The binder covers a surface of ribosomal RNA large subunit methyltransferase H, from Gammaproteobacteria, that is formed by a helix near the N-terminus, a helix near the C-terminus, the loop leading into that helix and the tail that follows it. Every structure and outcome here is a computed prediction, and binding has not been measured.

Target sequence: MSQVLILAVGHRPPAWVSAACGDYLSRFGRRLKVELKEIPPARRSAGGLAAALAQEDARLLAALPDSAWPVLLDSRGEQYDSEALADAFSGWLEHGGPLALLIGGADGFGPGVRARARASWSLSRLTFPHMLARVLVAEQLYRAWSLLHKLPYHREH

The starting design is an 88-residue minibinder: MSKEELRKELRKFIEEIIEYNGKELAEEEEALNEIVDELVENIDTKSHDELVELARKTARKKAKKQPEVVQKIGILLLPFLLYLKKNS

Predicted starting complex, target first:
């Protein structure tokens, strides 16, 4: 059975963010085990930005299974419409280990995480507060899942 | 919370996102406010999933330059609206 792991840097999101993520992620039910884990952000004050990113990278990599297929949420990544995302999601799920979707903090990722990445996905041209990205990721994955399985959520016409 | 109060809170959310993203998104403010109006008007009569599709449809119809961007903000507006309604 496939497993999807969403690793999101940040703690204590607004309650509506947590509720929205929970609502979408629960819809996968037993058909696909999808989990979101929060990763503590690093302080920016000591050692500067590069040190903070290295620390967040280490925390992300420690939570990442060795067999995982890591996909980064990155503004320079591939943009997908709904059908293209469904195709990409299907492909990501077929790599034999868990699919891992990584959402960085306010400043993105350092080189350690980037070296492990197998793909990158851009949600949009927008700059979002990093806490909001997880709501869009959850919704977009469920939309992609609905397309792959012809579930009612995907209704355009 | 009244429907008028809900509209005000959602419009404040839109203003914050526009401020975060600058002038190009400001051109879409009218389309975003139309989504707010559609969501609030229909919140008591349509299911969650119908409201998501209403937001997407309104975005396609009303966006000036960036319908995909407007759709994604619409997707964020709905859970925020539901939270405000439940907790007010």
């Amino acid at each position: 059975m496939s497993q999807v792991l969403i690793l999101a840097v940040g703690h204590r999101p607004p309650a509506w963010v947590s509720a929205a993520c929970g609502d979408y992620l629960s819809r996968f039910g037993r058909r696909l085990k999808v989990e979101l884990k929060e990763i503590p952000p690093a302080r920016r004050s000591a050692g500067g930005l590069a040190a903070a990113l290295a620390q967040e990278d280490a925390r992300l990599l420690a939570a990442l299974p060795d067999s995982a297929w890591p996909v980064l949420l990155d503004s320079r990544g591939e943009q997908y419409d709904s059908e293209a995302l469904a195709d990409a999601f299907s492909g990501w799920l077929e790599h034999g280990g868990p699919l891992a979707l990584l959402i960085g903090g306010a400043d993105g990722f350092g080189p350690g995480v980037r070296a492990r990445a197998r793909a990158s996905w851009s949600l949009s041209r927008l700059t979002f507060p990093h806490m909001l990205a997880r709501v869009l990721v959850a919704e977009q994955l469920y939309r992609a899942w609905s397309l792959l399985h012809k579930l009612p959520y995907h209704r355009e016409h | 919370m009244s429907k008028e109060e809900l509209r005000k809170e959602l419009r404040k959310f839109i203003e914050e996102i526009i401020e975060y993203n600058g002038k190009e998104l400001a051109e879409e403010e009218e389309a975003l406010n139309e989504i707010v109006d559609e969501l609030v008007e229909n919140i008591d009569t349509k299911s969650h999933d119908e409201l998501v599709e209403l937001a997407r449809k309104t975005a396609r119809k009303k966006a000036k330059k960036q319908p995909e961007v407007v759709q994604k903000i619409g997707i964020l507006l709905l859970p925020f609206l539901l939270y405000l309604k439940k907790n007010s």

Binder helix 4 runs across the target's Trp16, Phe128, Val135 and Leu136. Helices 1 and 2 reach the target loop around Leu126 and Pro129, while helix 3 faces the target's Arg27, Arg143, Tyr153 and Glu156. Each variant is made from the baseline, meaning the best design so far, and is compared with it. Mutations are always in the binder.

Gln66Met scores about level with the baseline. Gln66 sits in a binder loop and has no stable contact with the target, whereas methionine reaches the target's Arg125 and Leu126. Nearby, binder Ile73 trades the target's Leu126 for Phe128. The added contact at this edge brings no net benefit, and Gln66 stays.

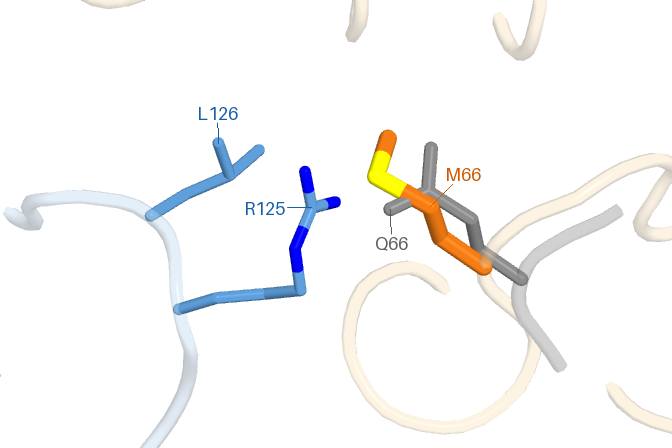
Gln66Met beside the target's Arg125 and Leu126, with the old side chain in gray, the new one in orange and target residues in blue. Dashes in these pictures mark polar contacts in a single prediction; a bond that most other predictions lack is treated as absent in the text.

Lys72Arg scores far below the baseline and is dropped. On helix 4, Lys72 lies against the target's Leu123 and Leu136 and donates a hydrogen bond to the Leu123 backbone. Arginine keeps that bond and the Leu136 contact but no longer nestles against Leu123. Contacts shift elsewhere too, with binder Ile75 leaving the target's Leu136 and binder His48 leaving its Tyr24. The charge is unchanged, so the likely difficulty is fitting a broad, polar guanidinium group among leucines.

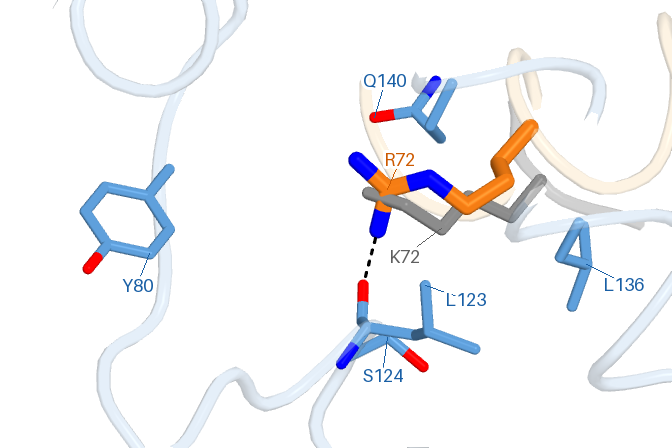
Lys72Arg with the target's Tyr80, Leu123, Ser124, Leu136 and Gln140.

With Lys72Leu, the design scores above the baseline. Leucine gives up the backbone hydrogen bond, keeps the contacts with the target's Leu123 and Leu136, and adds one with its Phe128. These neighbours are all hydrophobic, and a nonpolar side chain can settle among them without the cost of stripping water from a charge, which seems to outweigh the lost bond. Leu72 becomes part of the baseline.

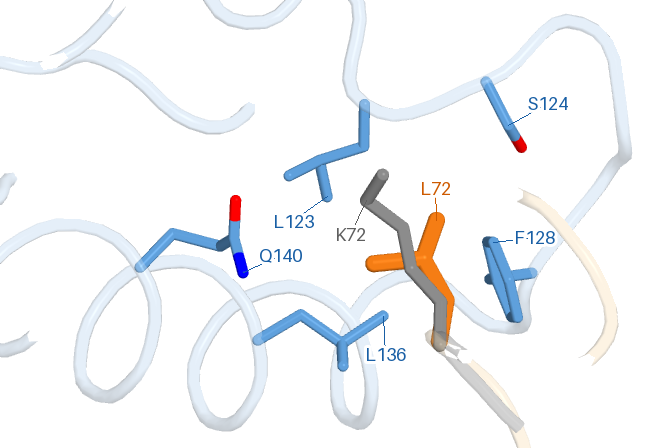
Lys72Leu with the target's Leu123, Ser124, Phe128, Leu136 and Gln140.

Phe13Tyr and Ile73Leu together score below the baseline. On helix 1, tyrosine meets the target's Trp16 and Leu132 just as phenylalanine does. On helix 4, Ile73 only grazes the target's Phe128, while leucine rests on both Phe128 and Leu126. Binder Ile75 loses the target's Leu136, although other contacts form along the same helix. A hydroxyl in nonpolar surroundings or a small displacement of helix 4 could be responsible, but the two mutations cannot be separated here. Neither is kept.

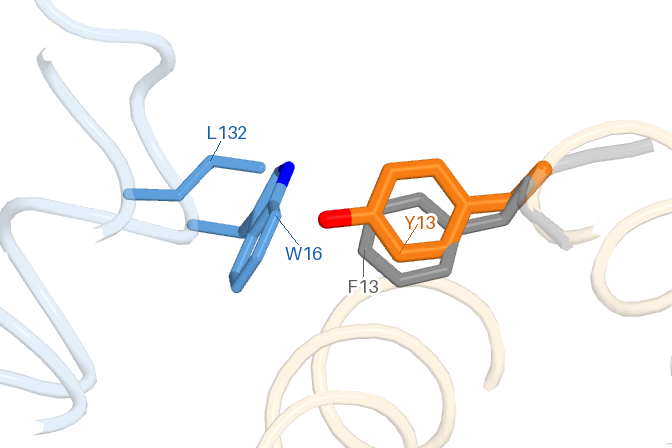
Phe13Tyr with the target's Trp16 and Leu132.

Tyr83Gln makes little difference to how the design scores. Near the end of helix 4, Tyr83 covers the target's Ala15 and Trp16, and glutamine retains only Trp16. An aromatic ring therefore appears dispensable at this margin of the interface. With nothing gained, the baseline keeps tyrosine.

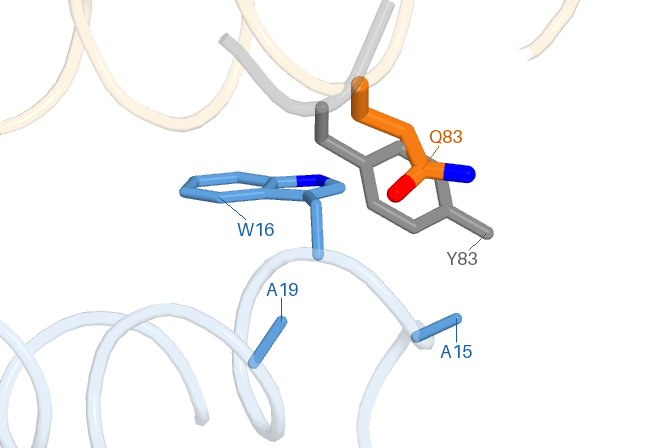
Tyr83Gln with the target's Ala15, Trp16 and Ala19.

The Leu76Glu variant scores far below the baseline. Leu76 points from the middle of helix 4 into a hydrophobic patch made of the target's Phe128, Leu132, Val135 and Leu136. Glutamate still touches Val135 and Leu136 and reaches the target's Trp16, but it loses Phe128 and Leu132, and binder Ile75 comes away from Leu136. The carboxylate finds no salt bridge or hydrogen bond on the target, so burying it is probably costly. Leucine is retained.

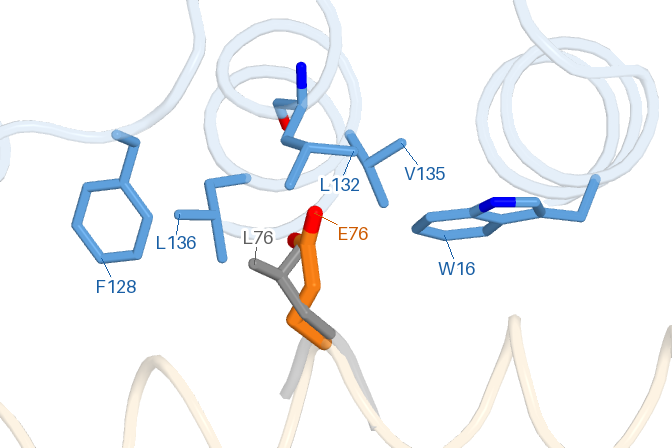
Leu76Glu with the target's Trp16, Phe128, Leu132, Val135 and Leu136.

Leu72Val scores below the baseline. Valine holds on to the target's Phe128 and Leu136 but exchanges Leu123 for Leu126. Binder Glu68 gains a salt bridge with the target's Arg125, while binder His48 and Asp49 lose their hydrogen bond and salt bridge with its Arg27, which suggests that the whole binder shifts. Being nonpolar is apparently not enough at position 72: valine is shorter than leucine and, like arginine, fails to lie against the target's Leu123. The baseline keeps Leu72.

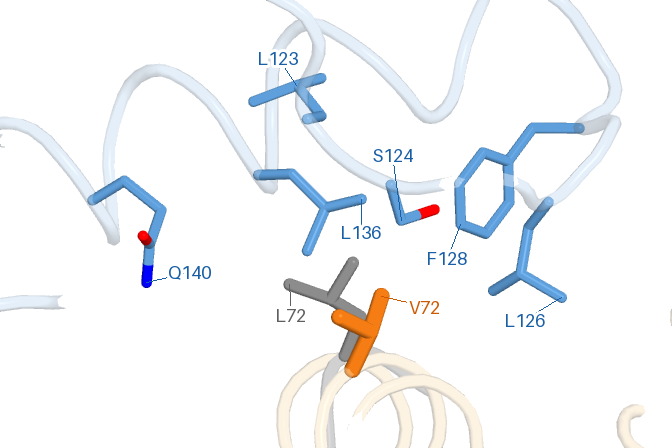
Leu72Val with the target's Leu123, Ser124, Leu126, Phe128, Leu136 and Gln140.

For Tyr20Lys, the design scores much the same as the baseline. Tyr20 on helix 1 leans on the target's Pro129, and lysine does too. Its run of methylene groups can plausibly stand in for the ring while its charged tip stays in water. The mutation is not carried forward.

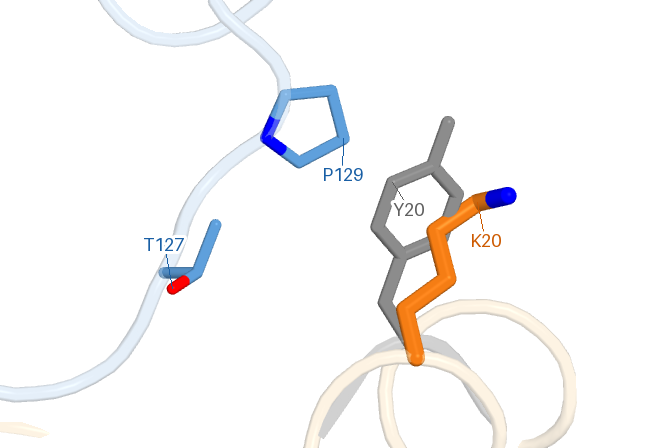
Tyr20Lys with the target's Thr127 and Pro129.

Phe13Asn scores below the baseline and is set aside. Phenylalanine spans the target's Trp16 and Leu132, whereas the small, polar asparagine only brushes Trp16. New contacts from helix 4, including binder Leu76 with that same tryptophan, do not make up the difference. This mutation isolates position 13 and suggests that a large nonpolar side chain is useful there, which is also compatible with the tyrosine variant.

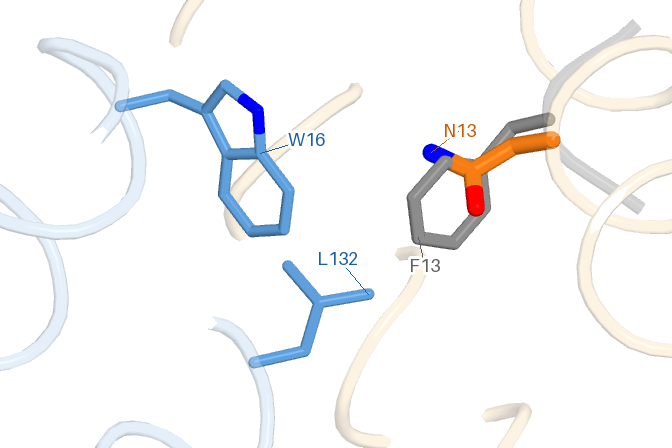
Phe13Asn with the target's Trp16 and Leu132.

Leu76Arg scores far below the baseline. The prediction cannot place this variant reliably on the target, so there are no new contacts to interpret. Arginine would bring a long, charged side chain to the spot where leucine meets the target's Phe128, Leu132, Val135 and Leu136. Taken with the glutamate result, this suggests that the patch tolerates neither sign of charge. Leu76 remains.

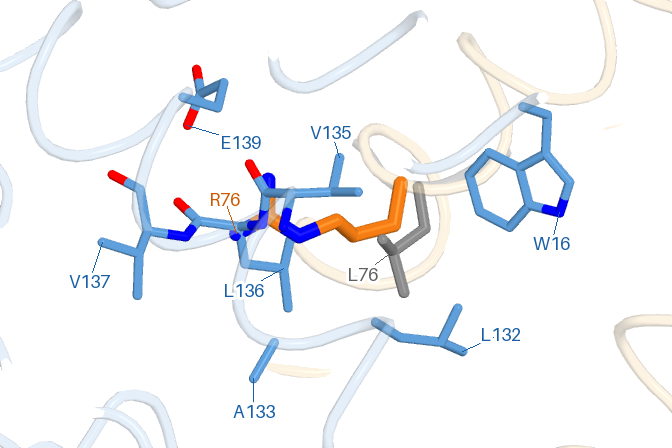
Leu76Arg laid onto the baseline's pose, with the target's Trp16, Leu132, Val135, Leu136 and Glu139 among the residues drawn.

Asp49Met leaves the design scoring below the baseline. On helix 3, Asp49 forms a salt bridge with the target's Arg27 and touches its Tyr153. Methionine keeps Tyr153 and adds the target's Pro152, but it cannot pair with the arginine. Binder His48 also loses its hydrogen bond to Arg27, and binder Leu72 slips off the target's Leu123. Charge pairing seems to be worth more here than extra nonpolar contact, and aspartate stays.

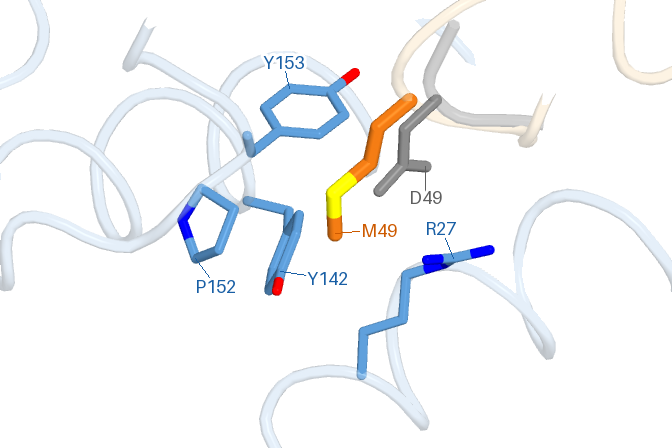
Asp49Met with the target's Arg27, Tyr142, Pro152 and Tyr153.

The pair Glu53Arg and Arg56Lys scores below the baseline. Both positions lie on helix 3. Glu53 forms a salt bridge with the target's Arg143, which arginine cannot do, although it still touches the target's Glu156. Lysine at position 56 pairs with Glu156 but, like the arginine it replaces, puts a positive charge close to Arg143. On helix 4, Leu72 and Ile75 lose the target's Leu123 and Leu136, respectively. Removing the acid from beside Arg143 is a plausible cause, though neither mutation is tested alone. Both are discarded.

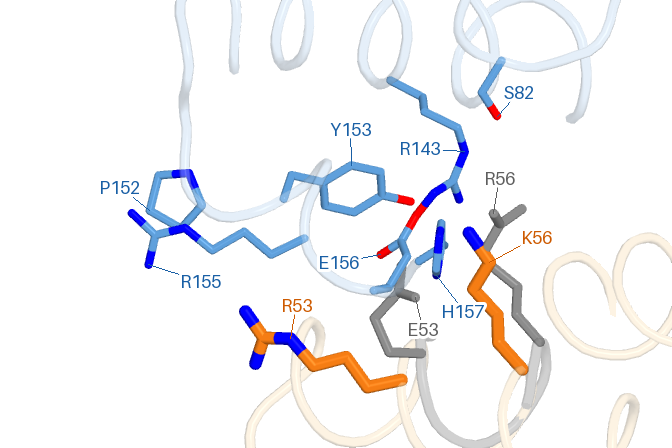
Glu53Arg and Arg56Lys with target residues including Arg143, Tyr153, Arg155 and Glu156.

Combining His48Ile with Glu53Ile gives a variant that scores far below the baseline. His48 lies against the target's Tyr24 and hydrogen-bonds to its Arg27, while isoleucine makes only glancing contact with Arg27. Ile53 stays beside the target's Glu156 but has no means of bridging to Arg143. Binder Arg56 picks up a salt bridge with the target's Glu139, and binder Leu72 loses its Leu123 contact. Both target arginines lose a polar partner, which may explain the size of the drop, but the share due to each mutation is unknown. The baseline is unchanged.

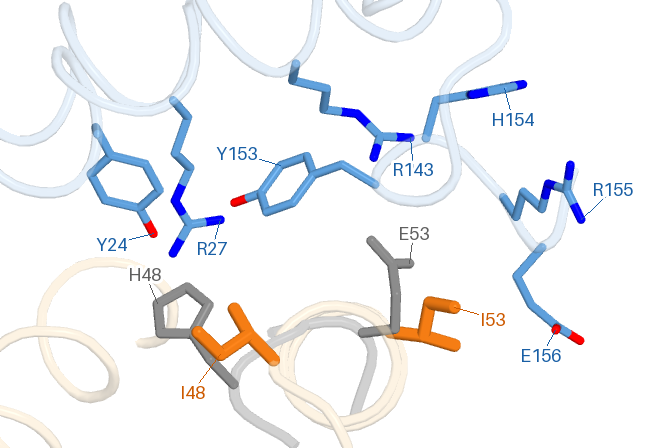
His48Ile and Glu53Ile with target residues including Tyr24, Arg27, Arg143 and Glu156.

Ile17Met with Pro79Asn scores above the baseline. Ile17 on helix 1 has no lasting contact with the target, while the longer methionine reaches the target's Phe128 and Pro129. On helix 4, asparagine preserves the proline's contacts with the target's Trp16 and Ala20 and adds a hydrogen bond to its Tyr24. Replacing proline also restores a backbone NH, which may steady the helix. Elsewhere, binder Glu24, Leu72 and Ile73 gain the target's Leu126, Gln140 and Phe128, respectively. Either mutation, or both, could account for the improvement, and both enter the baseline.

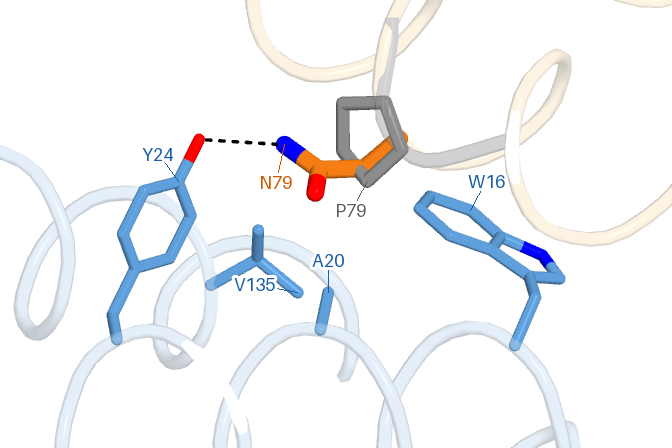
Pro79Asn with the target's Trp16, Ala20, Tyr24 and Val135.

Leu25Ile and Ile75Val together score on a par with the baseline. Position 25 on helix 2 still meets the target's Leu126, position 75 on helix 4 still meets its Leu136 and Glu139, and binder His48 draws closer to the target's Arg27. These conservative swaps preserve the same partners, which probably explains the small effect. They are not adopted.

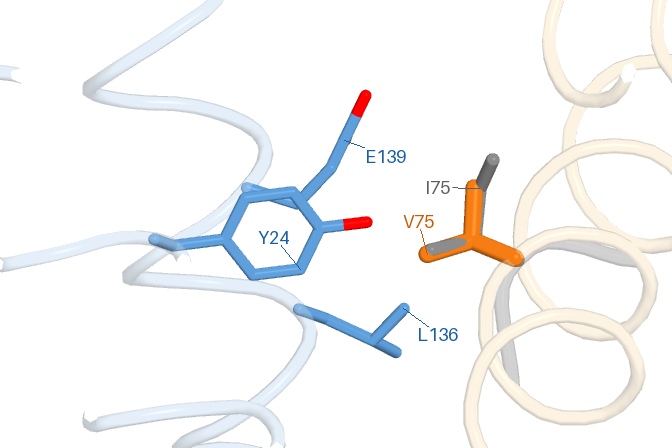
Ile75Val with the target's Tyr24, Leu136 and Glu139.

The best design carries Ile17Met, Lys72Leu and Pro79Asn. It scores far above the starting design, and its interface is predicted with confidence.

Final sequence: MSKEELRKELRKFIEEMIEYNGKELAEEEEALNEIVDELVENIDTKSHDELVELARKTARKKAKKQPEVVQLIGILLLNFLLYLKKNS

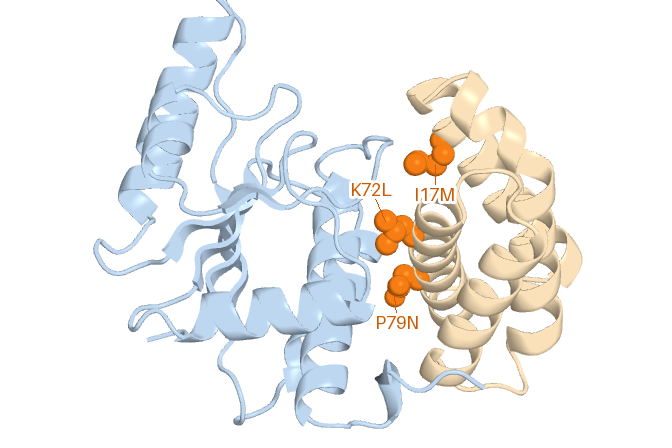
The final complex, with the target in pale blue, the binder in pale orange and the side chains that differ from the start as orange spheres.

Against this target, the predictions favor a hydrophobic centre with polar partners along one side. Binder Leu76 and Leu72 carry the centre, covering the target's Leu123, Phe128, Leu132, Val135 and Leu136, and Phe13 supplies a large nonpolar ring against its Trp16 and Leu132. Charge at position 76, a charged or short side chain at 72, and a small polar one at 13 are best avoided. Met17 and Asn79 are favored as a pair, offering nonpolar reach to the target's Pro129 and a hydrogen bond to its Tyr24.

On helix 3, the predictions favor an acid at position 49 for the target's Arg27. They also support keeping His48 and Glu53 as partners for the target's Arg27 and Arg143, though that evidence comes from double mutations. Nonpolar replacements on this face are disfavored. Binder positions 20, 66 and 83 appear more permissive, and positions 25 and 75 accept the conservative swaps tried.